# An antibody Fv against a Planctomycetia response regulator

The target is a response regulator from Planctomycetia, possibly one domain of it: MGNEAIMHYGQTIGRPLEILLVEDSLLDAHTAIAALRDGEINHRLTLVRDGEEALNFLHRVGCFSRAPRPDIILLDLHLPKRDGLSVLKEVKADFSLNEIPVVVLSASDNDADQSACDDLAVESFIRKPVNFDKFVAVIRQLKQRYFLADIVLPT

The starting Fv, numbered sequentially along each chain: VH: QVQLPESGPRLVKPSETLSLTCSVSGESSGKTFPYLTWIRQHPGKGLEWIGNITQKGYTVYSPSLKTRLTISIDTSKNQFYLRLNSATAADTAVYYCARLSLKKDPRTGEVTTDTVWGQGTTVTVSS VL: DIVMTQSPLSLPVTPGEPASISCRSSQSVVDTDGHTFLDWYLQKPGQSPQLLIYLVSNRASGVPDRFSGSGSGTYFTLKISRVEAEDVGVYYCMQNVGSRFTFGQGTKVEIK

Predicted starting complex, target first:
Amino acid sequence: MGNEAIMHYGQTIGRPLEILLVEDSLLDAHTAIAALRDGEINHRLTLVRDGEEALNFLHRVGCFSRAPRPDIILLDLHLPKRDGLSVLKEVKADFSLNEIPVVVLSASDNDADQSACDDLAVESFIRKPVNFDKFVAVIRQLKQRYFLADIVLPT
Amino acid sequence: QVQLPESGPRLVKPSETLSLTCSVSGESSGKTFPYLTWIRQHPGKGLEWIGNITQKGYTVYSPSLKTRLTISIDTSKNQFYLRLNSATAADTAVYYCARLSLKKDPRTGEVTTDTVWGQGTTVTVSS
Amino acid sequence: DIVMTQSPLSLPVTPGEPASISCRSSQSVVDTDGHTFLDWYLQKPGQSPQLLIYLVSNRASGVPDRFSGSGSGTYFTLKISRVEAEDVGVYYCMQNVGSRFTFGQGTKVEIK
């Protein structure tokens, strides 16, 4: 990876935004994937479909031994057995991972999701369906807080 | 000179709650990420990790204990707590609190680790 | 969960001779930033554990240079170049990749 971008005077410019999408609904996942693919942001997206796979990805376990570090996690809390809350807590509790922003994906009419986000002080969320405008708005907010300077956003 | 004394009742009756307090005294140097940790050691056995809490209150628990376990923090008192519900004789052990502090050098990316352990307190669960 | 397996579990030693303890992890203990979170602890008789080695090979403050750590991948070694009487106790490897800690079973080092 990191091949010829390193030659730009010691600065990486325009690298893809590494996105980890945690979503068990194939319809919702494909909607998000299509929305981001059709948008004007350079990115790589990895889909995992449950919380165990998400944690294995983040800890580079098993088949994820070469997984990239995400710049952002898009996390649906409604995974089988409520694994989304466990993923969120484990990310925030980990020295290596706690600085990765987590964006919660919520159903548009689920008050329980909204209450859980409020209780956990989640920094950002997107109401499904995911579209490019919602995503860019969140990334602009996160770029100000997390200083994702390497990421080029559309105007 | 950071110290982590554990306190709490040393004899607990079966089915009651085992409760311990760890007081974190002394100052951490520099900017660190502390894991505030409970570890126990059954008689004649090795070390068993119970769980962690971060300064912001995020917890991770050992899977074998998580249904009975609560770890909490009071940063204003510099204390963190262990509560283990529904105690049984199998919970008899020496209980340690510890702080494992990690620090990343922003220039080099190098990580250093420092730890402080409490003296340990024996908790017996018996009628 | 990452299982840490030590060998041997009991290690009788003669003062002045070297000692070596191995530790295997069931999976990688390298975090997403490339740091290997493998530590060694010593619990002397009647005492709390104390940190000896962190991140594979770094000696903790105050630890004599007769202690050294090495390894990569999933196999790690603690060496004591010349065992002294004060080195008796139980040695543990521990991983702290992620938010869960796992200890090895312990290696009891005793004078014989």

All structures and binding effects here are computed predictions, and none is an experimental measurement.

## Heavy-chain contacts near A93 and a light-chain salt bridge

The first design combines heavy-chain F33->T and T54->Y. F33 lies against target A93, D94, F95 and N98, while T54 touches A93. Predicted binding is greatly reduced, and the starting Fv remains the running best. The variant has no reliable pose. Lost aromatic surface or crowding near A93 could each be responsible.

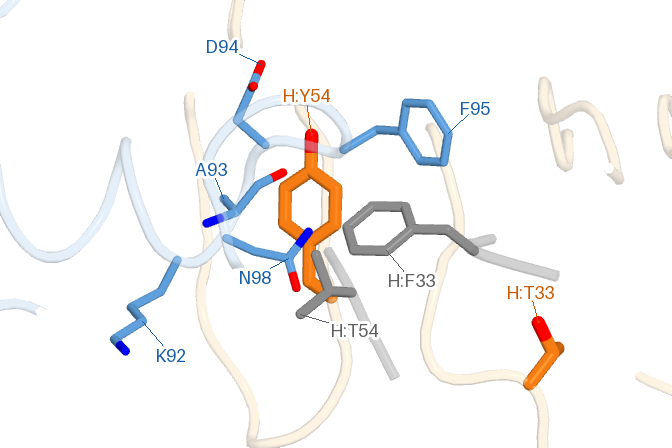
Heavy-chain F33->T and T54->Y overlaid on the earlier pose near target K92–F95 and N98, with old side chains gray, new ones orange and target residues blue. These views use one predicted model apiece and draw its polar contacts as dashes; the text goes by what most predictions agree on, which may be fewer bonds.

Light-chain D33->K reverses the charge of a residue that forms a salt bridge with target R69. The substitution is predicted to be neutral and is not kept. Lysine sits near the like-charged R69 but pairs with target E99, so one salt bridge may compensate for the other.

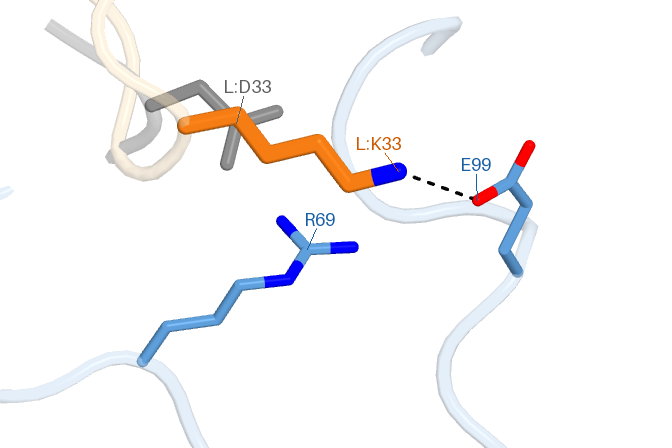
Light-chain D33->K with target R69 and E99.

Heavy-chain T54->K lengthens the CDR-H2 side chain resting on target A93. This is predicted to be strongly deleterious and is discarded. No dependable pose emerges. Both replacements tried here are larger than threonine, suggesting limited room against the helix.

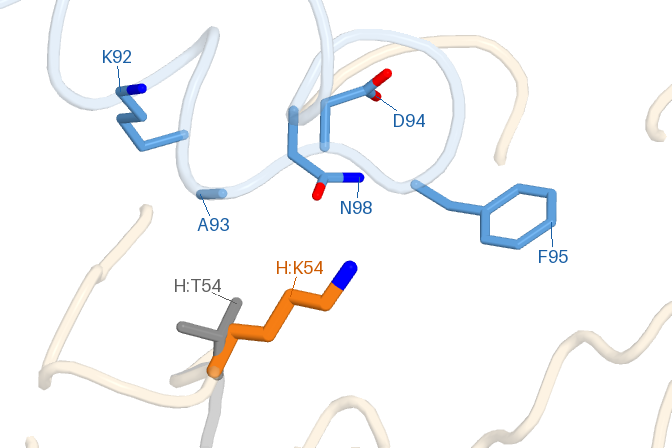
Heavy-chain T54->K overlaid on the earlier pose near target K92–F95 and N98.

Heavy-chain Y58->F removes the hydroxyl from a ring lying against target K92 and A93. Predicted binding is sharply reduced, so tyrosine stays. The variant cannot be placed with confidence. The hydroxyl seems to matter, although these packing contacts do not explain why.

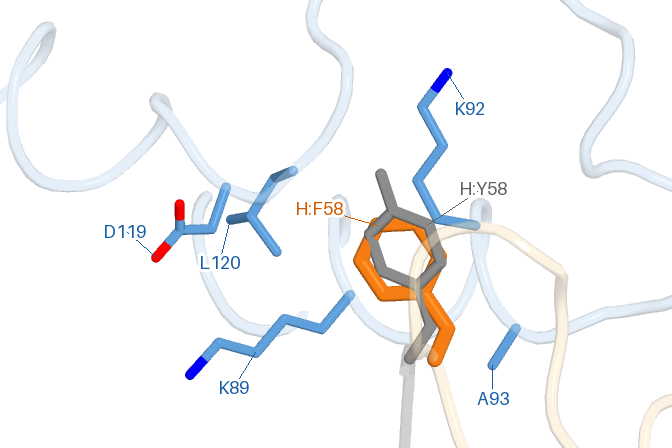
Heavy-chain Y58->F with target K89, K92, A93, D119 and L120.

## The light chain near H59 and R69

Light-chain G98->A adds a methyl group in CDR-L3, where glycine only grazes target H59 and D94. Predicted binding is improved, and this becomes the running best. Alanine packs against H59, and neighboring light-chain S99 gains a hydrogen bond to D94. The methyl probably fills a small gap and may also steady the loop.

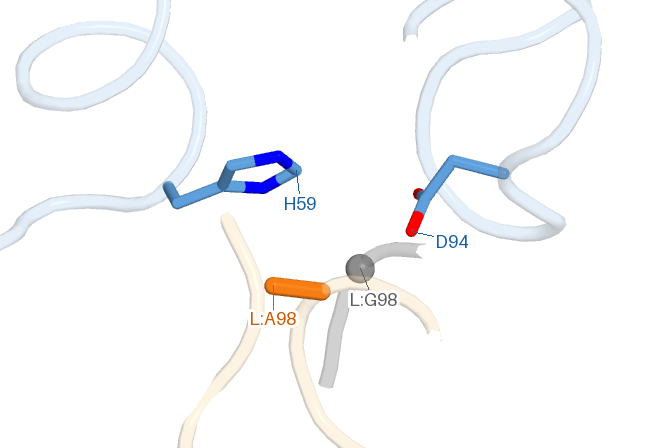
Light-chain G98->A with target H59 and D94.

Light-chain T32->I alters a CDR-L1 residue that touches target R69 and hydrogen-bonds to R60 through its backbone. The substitution is predicted to be beneficial and joins the running best. Isoleucine retains both interactions and also packs against target L58, R60 and P68, so the larger nonpolar side chain likely covers this patch better. Elsewhere, heavy-chain Y58 gains a hydrogen bond to the target's L120 backbone and leaves K89, while heavy-chain F33 loses contact with A93.

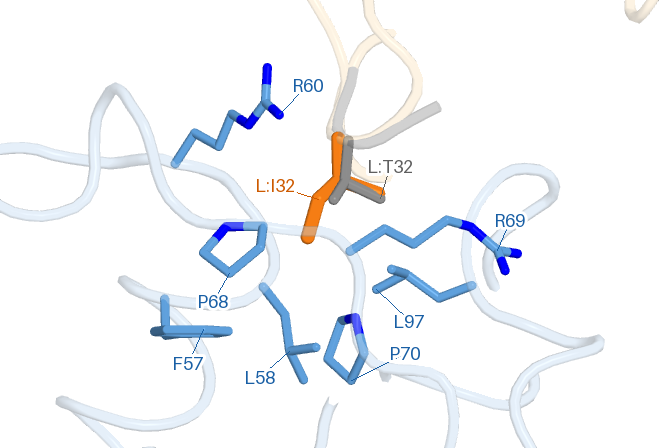
Light-chain T32->I with target L58, R60, P68, R69 and their neighbors.

## The D94–S96 loop

Heavy-chain Y35->R replaces a tyrosine that both packs against target F95 and hydrogen-bonds to its backbone. Predicted binding is greatly reduced, and the design is dropped. Arginine makes no lasting target contact, and light-chain S99 loses a hydrogen bond to D94. A flexible, charged chain seems a poor substitute for a ring that combines packing with a well-placed hydroxyl.

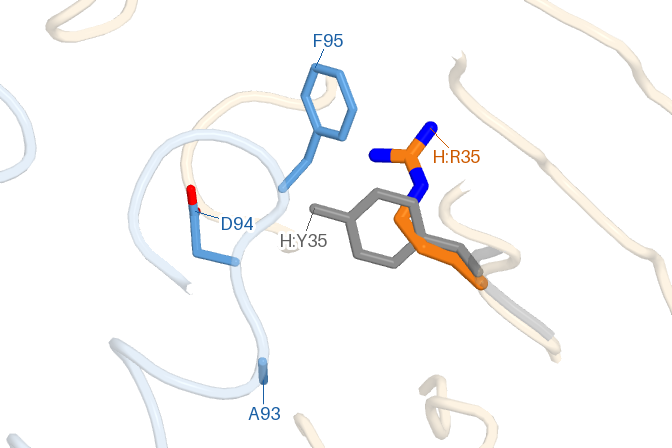
Heavy-chain Y35->R with target A93, D94 and F95.

Light-chain S99->D changes a serine that hydrogen-bonds to target D94 and the backbone of A93. The effect is predicted to be strongly deleterious, leaving the running best as it is. No trustworthy pose results. Placing one carboxylate beside another, that of D94, probably causes repulsion.

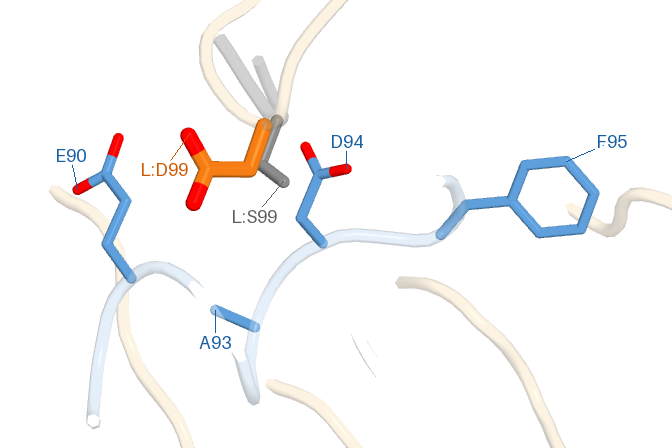
Light-chain S99->D overlaid on the earlier pose near target E90, A93, D94 and F95.

Heavy-chain K103->F comes paired with light-chain D31->N. K103 only brushes target F95, whereas D31 packs against and hydrogen-bonds to S96. Predicted binding is much reduced, and neither is kept. The new phenylalanine still hardly reaches F95, and asparagine keeps the hydrogen bond but loses the packing. Light-chain S99 gains contacts, but heavy-chain F33 and V111 both come away from F95. That loosening may explain the result, though it cannot be assigned to either substitution.

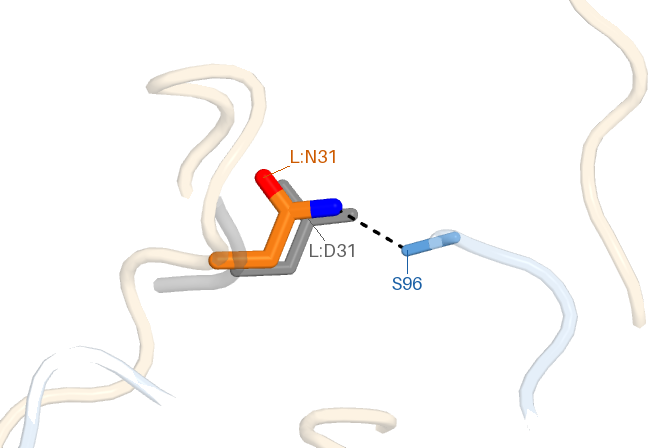
Light-chain D31->N with target S96.

The next design combines light-chain D33->N and S99->A. D33 pairs with target R69, and S99 hydrogen-bonds to A93 and D94. Predicted binding is improved, and both enter the running best. Asparagine hydrogen-bonds to R69 and the S96 backbone, while alanine packs against D94. An unfavorable approach between light-chain R100 and target R82 also disappears. Neither substitution can be credited alone, but the salt bridge and serine's hydrogen bonds appear dispensable, which supports charge as the problem with aspartate at position 99.

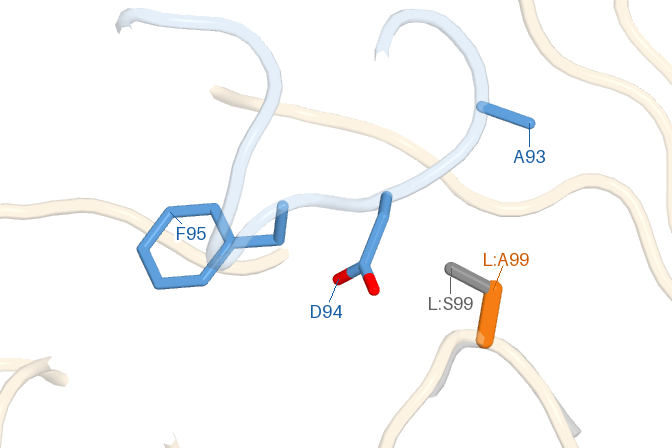
Light-chain S99->A with target A93, D94 and F95.

## Around F95 and the adjoining helix

Light-chain F37->L shrinks a side chain that rests on target F95. Predicted binding is essentially unchanged, so phenylalanine is retained. Leucine loses that contact and only skims S96. The heavy chain may supply enough of the packing around F95.

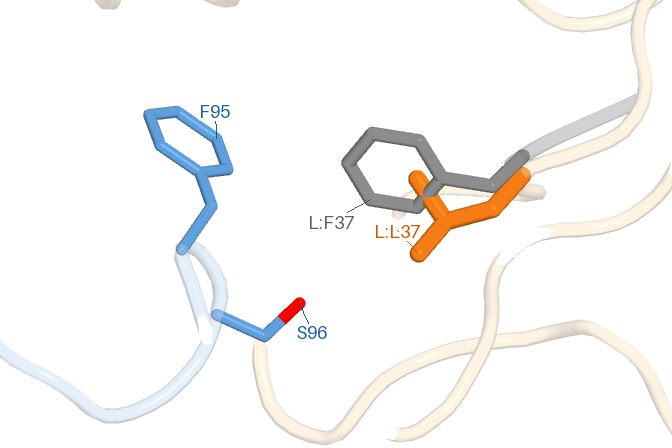
Light-chain F37->L with target F95 and S96.

Heavy-chain T32->A, at a position with no stable target contact, is combined with light-chain F37->L at the F95 contact. The pair is predicted to be neutral and is not carried forward. Alanine also stays clear of the target, and leucine again just brushes S96, suggesting that the extra substitution contributes little.

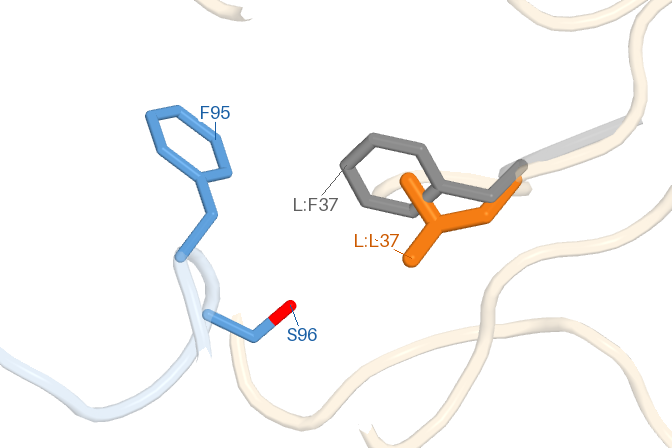
Light-chain F37->L, from the design with heavy-chain T32->A, beside target F95 and S96.

Heavy-chain Y58->R replaces the tyrosine that packs against target K92 and A93 and now hydrogen-bonds to the L120 backbone. Predicted binding is greatly reduced, and tyrosine stays. The pose becomes uncertain. Positive charge near K92 may be unwelcome, but since phenylalanine also fares poorly, the site more likely needs ring and hydroxyl together.

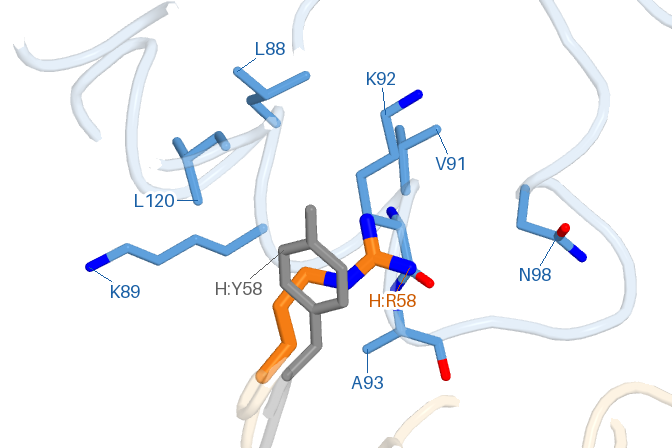
Heavy-chain Y58->R overlaid on the earlier pose near target K89, K92, A93 and L120.

Heavy-chain Y35->N and L102->Y alter two residues that pack against target F95, with Y35 also bonding to its backbone. Together they are predicted to be strongly deleterious and are discarded. There is no reliable pose to inspect. Losing Y35 could suffice, given the arginine result, but crowding from the larger residue at 102 cannot be excluded.

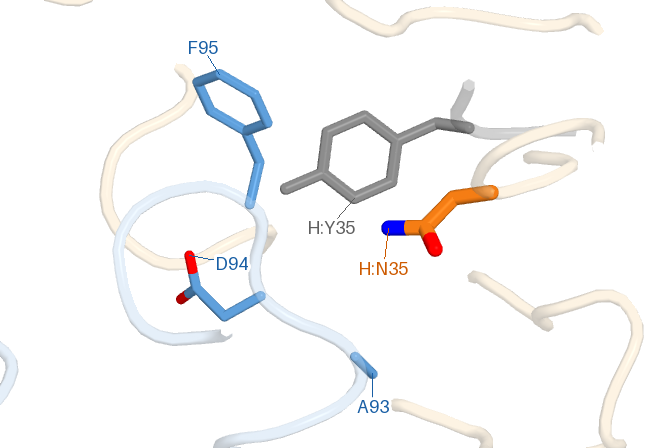
Heavy-chain Y35->N with target A93, D94 and F95.

Heavy-chain S28->V accompanies light-chain F37->L. S28 has no persistent target contact, while F37 touches F95. Predicted binding is about the same, and the running best stands. Valine does not engage the target and leucine barely meets S96, so the added nonpolar surface apparently finds nothing to cover.

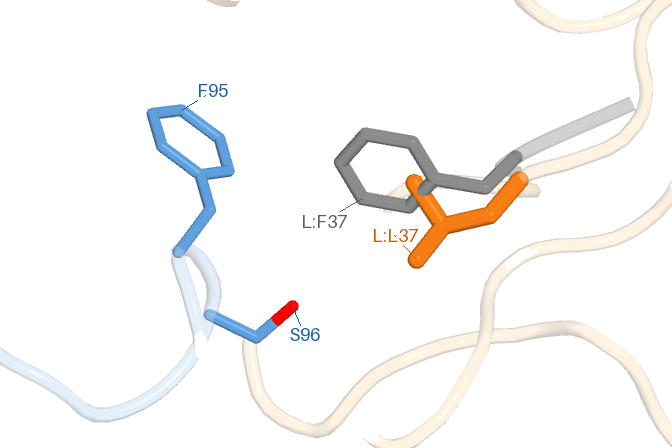
Light-chain F37->L, from the design with heavy-chain S28->V, beside target F95 and S96.

## The interface as a whole

The best design carries light-chain T32->I, D33->N, G98->A and S99->A, with the heavy chain unaltered. Its predicted binding is greatly improved over the start, and its interface is confidently modelled.

Its sequence: VH: QVQLPESGPRLVKPSETLSLTCSVSGESSGKTFPYLTWIRQHPGKGLEWIGNITQKGYTVYSPSLKTRLTISIDTSKNQFYLRLNSATAADTAVYYCARLSLKKDPRTGEVTTDTVWGQGTTVTVSS VL: DIVMTQSPLSLPVTPGEPASISCRSSQSVVDINGHTFLDWYLQKPGQSPQLLIYLVSNRASGVPDRFSGSGSGTYFTLKISRVEAEDVGVYYCMQNVAARFTFGQGTKVEIK

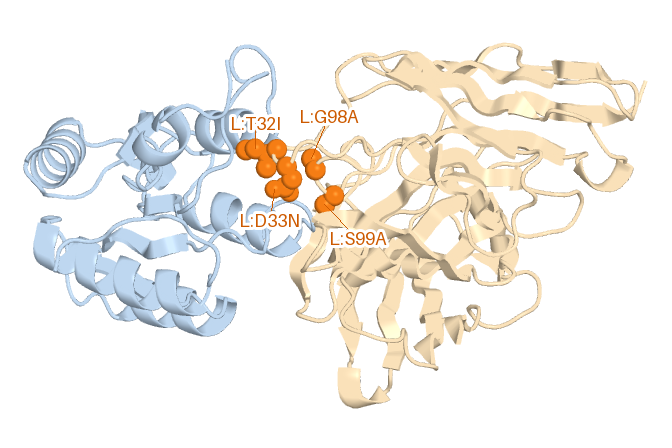
The final complex, with the target pale blue, the binder pale orange and side chains that differ from the start as orange spheres.

The predictions favor a binder that encloses target F95 with heavy-chain F33, Y35, L102 and V111, while light-chain D31 holds S96. Of these, Y35 has the most direct evidence behind it. Light-chain F37 also touches F95 but tolerates leucine. Along the helix bearing target K92 and A93, the predictions favor a compact threonine at heavy-chain 54 and tyrosine at 58.

On the light chain, they favor a branched nonpolar residue at 32 against target L58, R60, P68 and R69, and alanine at 98 against H59. Asparagine at 33 and alanine at 99 are favored as a pair, and light-chain R100 forms a salt bridge with target E90 in the final model.

The changes to avoid, by these predictions, are negative charge beside target D94, long or bulky residues at heavy-chain 54, replacement of heavy-chain Y35 or Y58, and anything that loosens the heavy chain's packing around F95.